The starting design was a 121-residue nanobody modelled against a largely helical face of a putative bacterial pterin-4-alpha-carbinolamine dehydratase. All structures and changes in binding described here were computed, not measured.

Target sequence: MNRLSPDEITLHMEQIHGWTRQGEALCKTYKLSGFPAAIAFVTQIGFLAEAAGHHPDIDIRYNKVTLTLTTHDAGGLTMKDFALAAAADEAMG

Starting nanobody: QVQLQESGGGLVQAGGSLRLSCAASGRTDSIKAMGWFRQAPGKEREFVAAITLSSGRTNYADSVKGRFTISRDNAKNTVYLQMNSLKPEDTAVYYCAASEGYLLVPSELYWGQGTQVTVSS

A model of the two together, with the target as the first chain:
């Protein structure tokens, strides 16, 4: 539950791809082949998030899925955010 | 218990190449990612490269992008770091690391003992 230091954030940002820091959150938009693929991806993210006990904001715009991760209780980024970001990237293969 | 054994370090002229290897042994079935850190004298250990063992997704520190390539051989539980266009600034002890998660978090890693890479001008 501890907020990450700037050095820790820098280290973890180097280990995920296509994620941007938006204030106290991580943000990435995935472009899928179509709406059914986008829904399938969101469903997979739902299961990963529930298993981790940590949930992103999810925005679906046709074939684009945007995930936004932050730890509200910590008021910023924690390892939970980065772990789920890495898991989401791995789910896309 | 996971043991990591690095090899391939040595002395090389600037502009040269080296290939590091890291073989994992022991209870490796829970390892999801492996990679490399390095530590130059008087500096903190810094991230170099990582690879996930299932998908082969790679990530690199900005200072080595385009020059270093990490790869894996899952049948041998081994990862490699191909280091090209070496610079004196790359001189460091290179440590193999392994993680049970997809991120290499220094406080949660299995570490090798390190292999010295020295780049002379």
């Amino acid at each position: 539950m501890n907020r990450l230091s700037p050095d820790e954030i820098t280290l973890h940002m180097e280990q995920i791809h296509g994620w941007t820091r938006q204030g106290e959150a991580l943000c990435k938009t995935y472009k899928l082949s179509g709406f059914p693929a986008a829904i399938a991806f969101v469903t997979q993210i739902g299961f990963l998030a529930e298993a981790a006990g940590h949930h992103p904001d999810i925005d679906i715009r046709y074939n684009k899925v945007t995930l936004t991760l932050t730890t509200h209780d910590a008021g910023g980024l924690t390892m939970k955010d980065f772990a789920l970001a890495a898991a989401a990237d791995e789910a896309m293969g | 218990q996971v043991q990591l054994q690095e090899s391939g370090g040595g002395l090389v002229q600037a502009g040269g190449s080296l290939r590091l290897s890291c073989a994992a042994s022991g209870r490796t079935d829970s390892i999801k990612a492996m990679g490399w850190f390095r530590q130059a004298p008087g500096k903190e250990r810094e991230f170099v490269a990582a690879i996930t063992l299932s998908s082969g997704r790679t990530n690199y520190a900005d200072s080595v992008k385009g020059r270093f390539t990490i790869s894996r051989d899952n049948a041998k539980n081994t990862v490699y770091l191909q280091m090209n266009s070496l610079k004196p600034e790359d001189t460091a002890v290179y440590y193999c690391a392994a993680s049970e998660g997809y991120l290499l978090v220094p406080s949660e890693l299995y570490w090798g003992q390190g292999t010295q890479v020295t780049v002379s001008s």

Residues are numbered sequentially along each chain, without an antibody scheme. In the binder's CDR2 loop, T52, S54 and S55 hydrogen-bonded to target E90, while R57 and N59 bonded to the target backbone at D89 and Q15, respectively. In CDR3, Y102 lay against target A87 and E90, L103 against target Q15, F82 and A86, and V105 against target H12 and M79. The backbone of binder L104 bonded to target Q15, and binder F37, F47 and P106 gathered around target L11.

Each step altered the best design so far, called the parent sequence.

## Step 1: L103F

It would seem that L103F left predicted affinity about where it was. The larger ring kept leucine's contacts and also reached target H12, I16, M79 and A83. Elsewhere, binder R57 gained a salt bridge to target E90, but hydrogen bonds to that glutamate from binder T52 and the S55 backbone disappeared. Gains and losses may have cancelled, and leucine was retained.

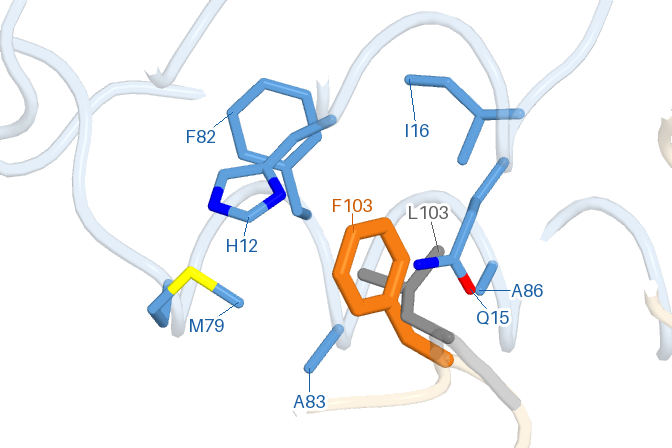
L103F among target H12, Q15, I16, M79, F82, A83 and A86, with the old side chain gray, the new one orange and target residues blue. Here and below, any dashes link polar atoms that lie close in one sampled model; the text goes by what most predictions agree on, which may be fewer bonds.

## Step 2: S54N/L103S

Binding was evaluated for S54N/L103S, which hurt it severely in the prediction. No reliable pose emerged. In the parent sequence, S54 had bonded to target E90, and L103 had covered target F82 and A86. Serine may have been too small for that patch, but neither replacement was tested alone. Both were discarded.

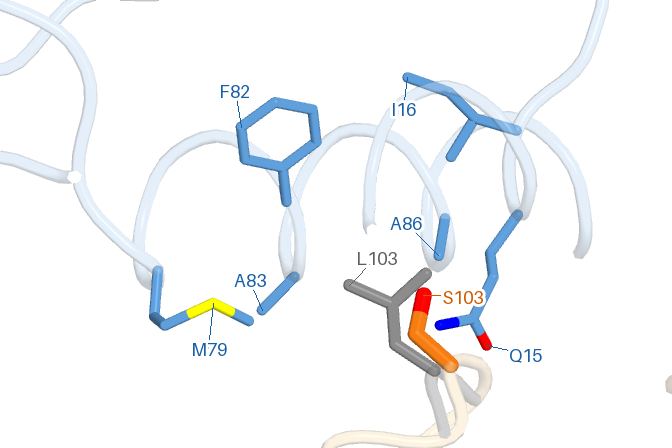
L103S with target Q15, I16, M79, F82, A83 and A86.

## Step 3: R57L

Against the parent sequence, the R57L variant roughly tied on predicted affinity and was not kept. Leucine still rested against target D89 but could not hydrogen-bond to its backbone. Binder S54 also lost its bond to target E90, and binder V105 its contact with target H12. Nonpolar packing at this CDR2 position apparently sufficed.

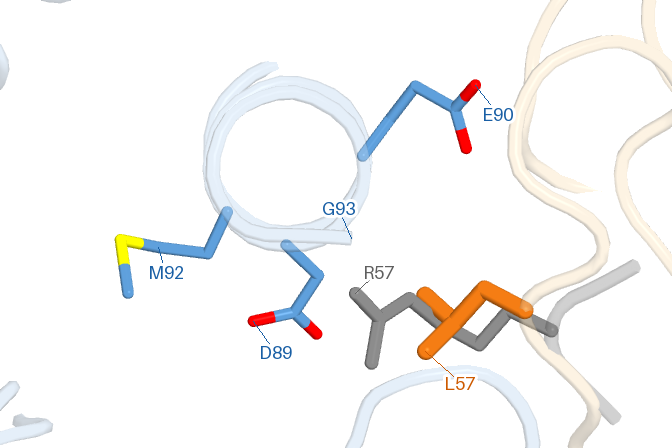
R57L beside target D89, E90, M92 and G93.

## Step 4: S54R/Y102T

It would seem that S54R/Y102T left computed affinity far lower, and the pair was dropped. The variant could not be placed with confidence. A bulky arginine had replaced a small hydrogen-bonding partner of target E90, and threonine had removed the ring covering target A87 and E90. Either change, or both, could have been responsible.

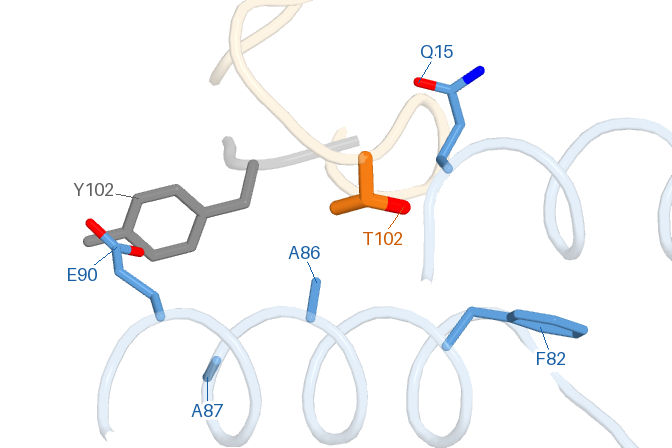
Y102T with target Q15, F82, A86, A87 and E90.

## Step 5: R57K

Binding was modelled for R57K, which weakened it. Lysine preserved the positive charge and the packing against target D89, but lost the hydrogen bond to that residue's backbone. Because leucine had lost the same bond without penalty, the contacts did not explain the decline. Arginine stayed.

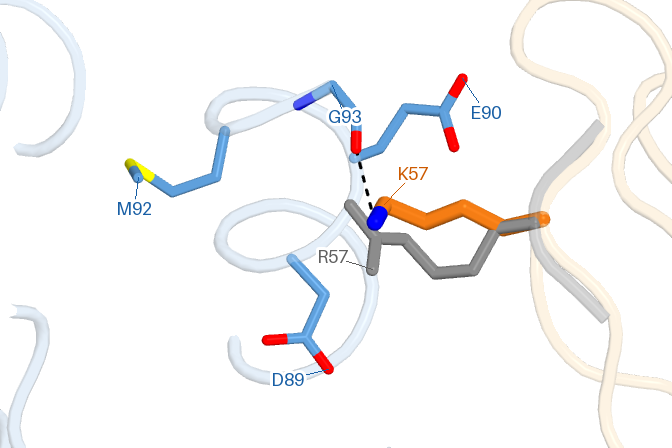
R57K beside target D89, E90, M92 and G93.

## Step 6: N59D

Against the parent sequence, the N59D variant lost on predicted affinity and was set aside. Aspartate still touched target Q15 but lacked the amide needed to donate a hydrogen bond to its backbone. Binder R57 also lost its bond to target D89. A negative charge introduced near target E14 may have been unfavorable.

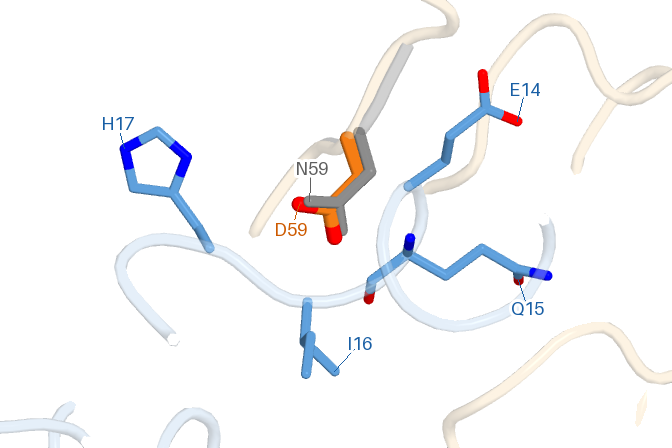
N59D alongside target E14, Q15, I16 and H17.

## Step 7: N59G/L103Q

It would seem that N59G/L103Q left predicted affinity higher, and this variant became the parent sequence. In CDR2, glycine gave up the bond to target Q15 and only grazed the surface. In CDR3, glutamine packed against target M79, F82 and A86 and added a hydrogen bond to target H12. Its methylene groups and amide tip plausibly suited a nonpolar patch with a polar rim, although this step could not separate the two replacements.

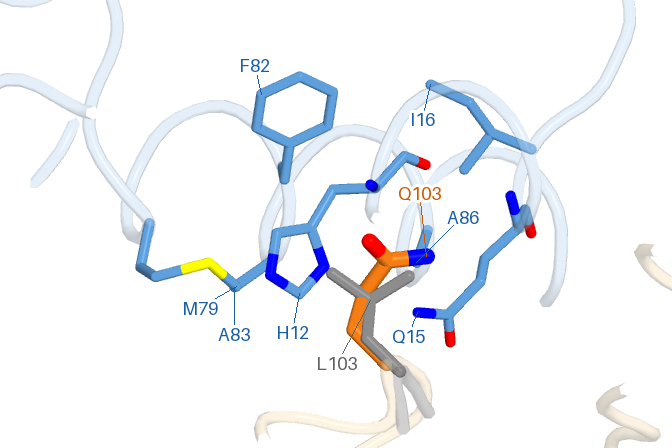
L103Q among target H12, Q15, I16, M79, F82, A83 and A86.

## Step 8: Y102F

Binding was computed for Y102F, which neither helped nor hurt appreciably. Phenylalanine lay against target A86, A87 and E90, just as tyrosine did in the parent sequence. The two differ only by a hydroxyl group, which therefore appeared to contribute little. Tyrosine was retained.

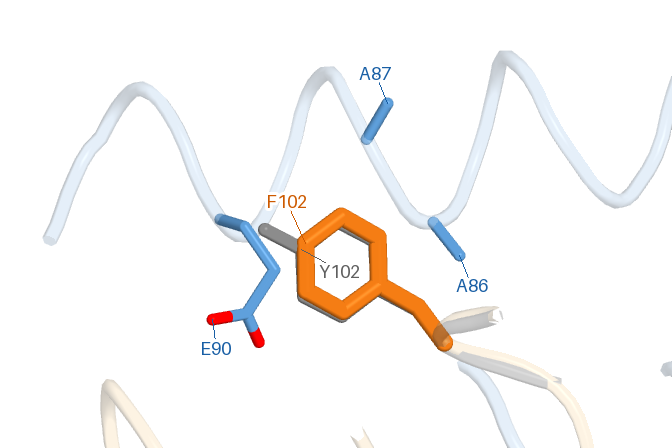
Y102F against target A86, A87 and E90.

## Step 9: A50T

Against the parent sequence, the A50T variant won on predicted affinity and was carried forward. Both residues, at the start of CDR2, packed against target Q15, and binder T52 lost its hydrogen bond to target E90. The larger threonine may have filled the space beside target Q15 more snugly, but the contacts gave no clear explanation.

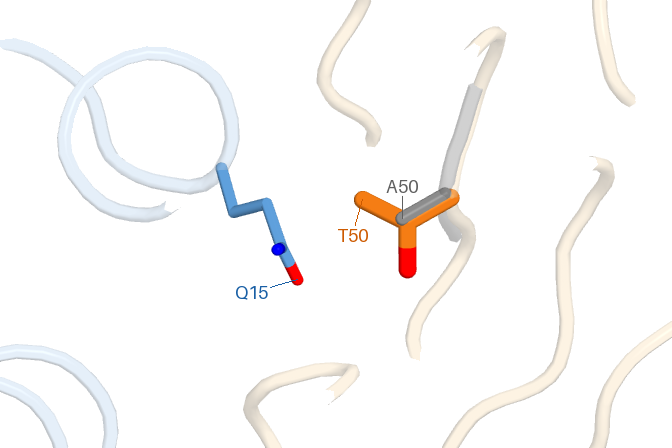
A50T next to target Q15.

## Step 10: Q103E

It would seem that Q103E left modelled affinity much lower, so glutamine stayed. Glutamate still bonded to target H12 but no longer packed against target M79 or A86, and the salt bridge between binder R57 and target E90 disappeared. Since the side chains are almost identical in shape, the likely cost was stripping water from a charged group on a largely nonpolar patch.

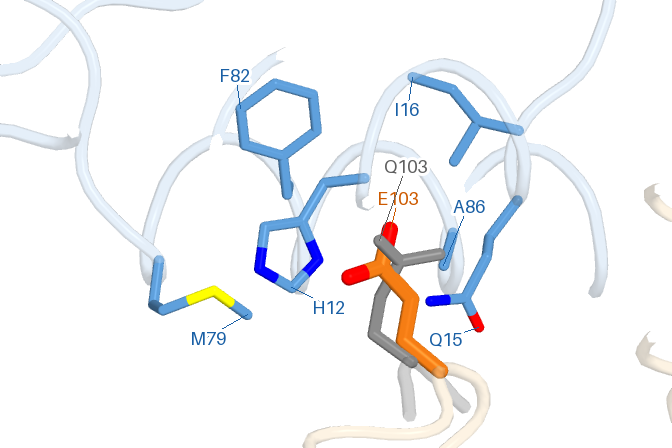
Q103E among target H12, Q15, I16, M79, F82 and A86.

## Step 11: L104N

Binding was evaluated for L104N, which was predicted to hurt it badly and was rejected. This CDR3 leucine had packed against target Q15 while its backbone hydrogen-bonded to the same residue. Asparagine yielded no dependable pose. It offered the same backbone groups, suggesting that the leucine side chain mattered, perhaps by positioning the loop.

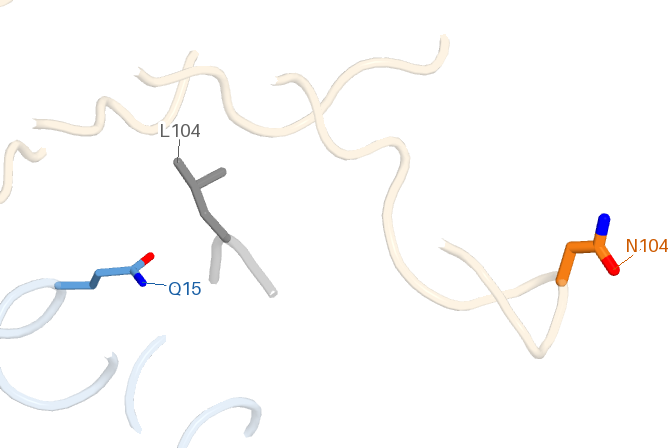
L104N near target Q15, with the variant laid onto the parent's pose.

## Step 12: L104Q

Against the parent sequence, the L104Q variant lost heavily on predicted affinity. Glutamine is one methylene longer than asparagine, yet its placement was also too uncertain to assign contacts. Extra reach apparently could not replace leucine's nonpolar fit beside target Q15, and leucine remained.

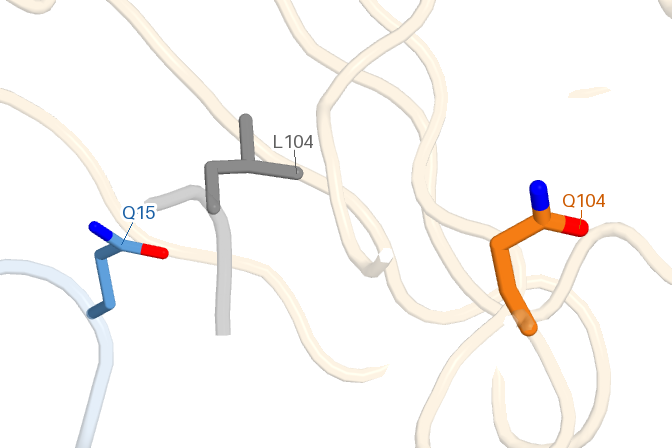
L104Q near target Q15, superimposed on the parent's pose.

## Step 13: T52R

It would seem that T52R raised predicted affinity, and it entered the parent sequence. Threonine had by now merely packed against target E90. Arginine formed a salt bridge with it, lay against target A86 and hydrogen-bonded to the backbone of target Q15. Binder Q103 also gained a bond to the backbone of target H12. The long, positive side chain probably helped by engaging both target helices from one CDR2 position.

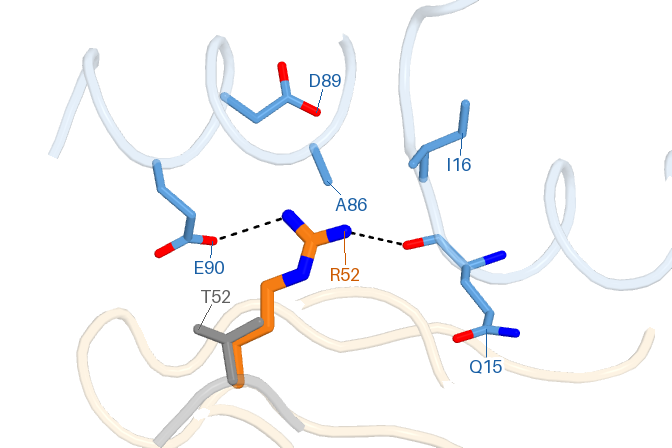
T52R among target Q15, I16, A86, D89 and E90.

## Step 14: G59N

Binding was modelled for G59N, which made little difference, so glycine was kept. Restoring asparagine recovered the bond to the backbone of target Q15 and added packing against target Q15 and I16. However, binder R52 lost contact with target A86, and binder T58 lost its backbone bond to target H17. The tie suggested that L103Q had supplied the gain in step 7, though the surrounding sequence had since changed.

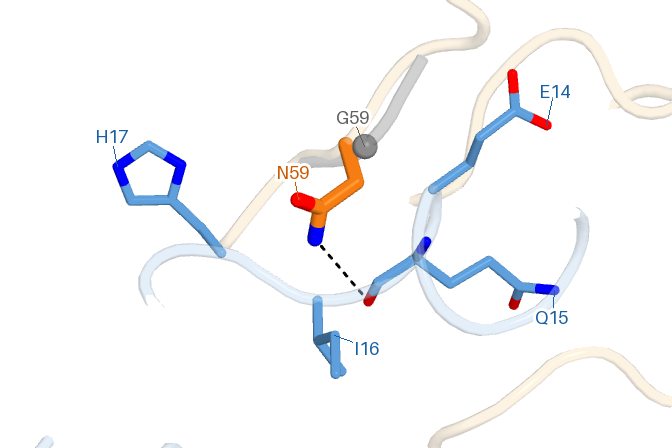
G59N alongside target E14, Q15, I16 and H17.

## Step 15: L104I

Against the parent sequence, the L104I variant lost by a wide margin on computed affinity and was discarded. Leucine had sat against target Q15, whereas isoleucine gave no trustworthy pose. The two are similarly hydrophobic and equal in size, but isoleucine branches nearer the backbone. Together with steps 11 and 12, this pointed to a need for leucine's particular shape.

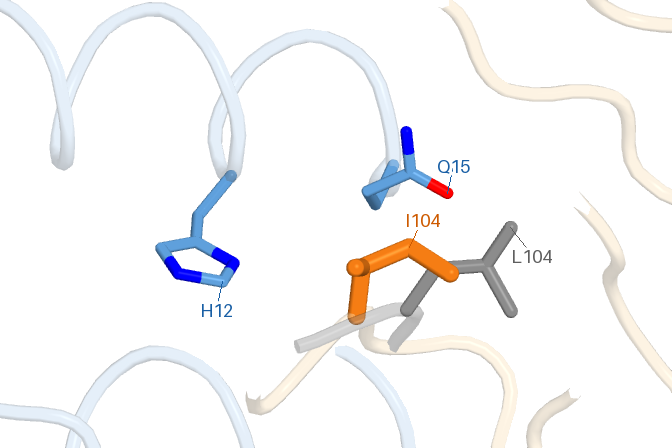
L104I with target H12 and Q15.

## Step 16: R52K/L104I

It would seem that R52K/L104I left predicted affinity far lower, and neither replacement was adopted. The binder shifted on the target. Lysine only brushed target Q15 and lacked arginine's salt bridge to target E90, while isoleucine made no consistent contact. Because L104I had been very damaging alone, the effect of lysine could not be judged.

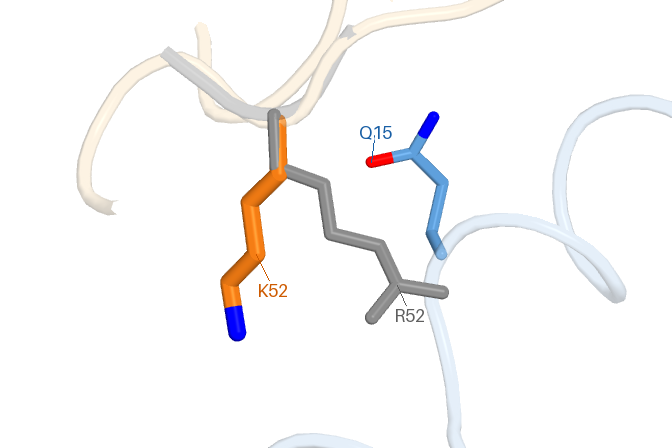
R52K near target Q15, with the old binder laid onto the new pose.

## Step 17: R57Y/G59E

Binding was evaluated for R57Y/G59E, which sharply reduced it in the prediction, leaving the parent sequence unchanged. No pose could be assigned reliably. Tyrosine removed an arginine that had bonded to the target backbone at D89 and G93 and formed a salt bridge with target E90. Glutamate added negative charge where glycine had skimmed target E14, recalling N59D. Either could have contributed.

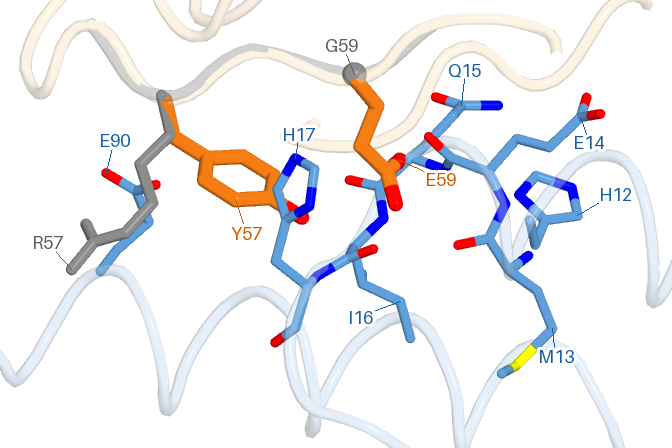
R57Y/G59E laid onto the parent's pose, with target H12 through H17 and E90.

## The resulting design

The best design carried A50T/T52R/N59G/L103Q and was predicted to bind far better than the starting nanobody, through a confidently modelled interface.

Final sequence: QVQLQESGGGLVQAGGSLRLSCAASGRTDSIKAMGWFRQAPGKEREFVATIRLSSGRTGYADSVKGRFTISRDNAKNTVYLQMNSLKPEDTAVYYCAASEGYQLVPSELYWGQGTQVTVSS

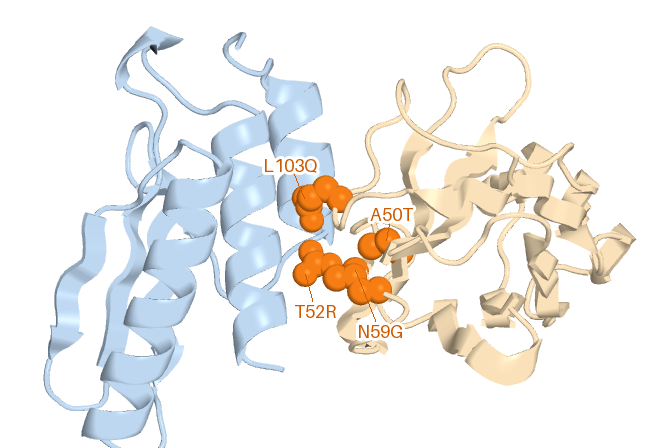
The final complex, with the target pale blue, the binder pale orange and side chains that differ from the start as orange spheres.

The predictions favored a binder that held target Q15 and E90 together. In CDR2, this meant arginine at 52 to span them and threonine at 50 against target Q15, supported by binder S55 and R57 at target E90. Position 59 accepted glycine or asparagine. In CDR3, they favored an aromatic ring at 102 over target A86 and A87, neutral glutamine at 103 to cover the nonpolar patch and reach target H12, and leucine at 104. Binder F47, V105 and P106 supplied nonpolar packing around target L11 and M79.

The predictions argued against acidic residues at binder positions 59 and 103, lysine at 57, and polar or β-branched residues at 104. Small side chains at 102 and 103 were also suspect, although they were tested only alongside replacements at 54. Chemical resemblance was a poor guide on this surface: Q103E and L104I both looked conservative, and both carried large predicted costs.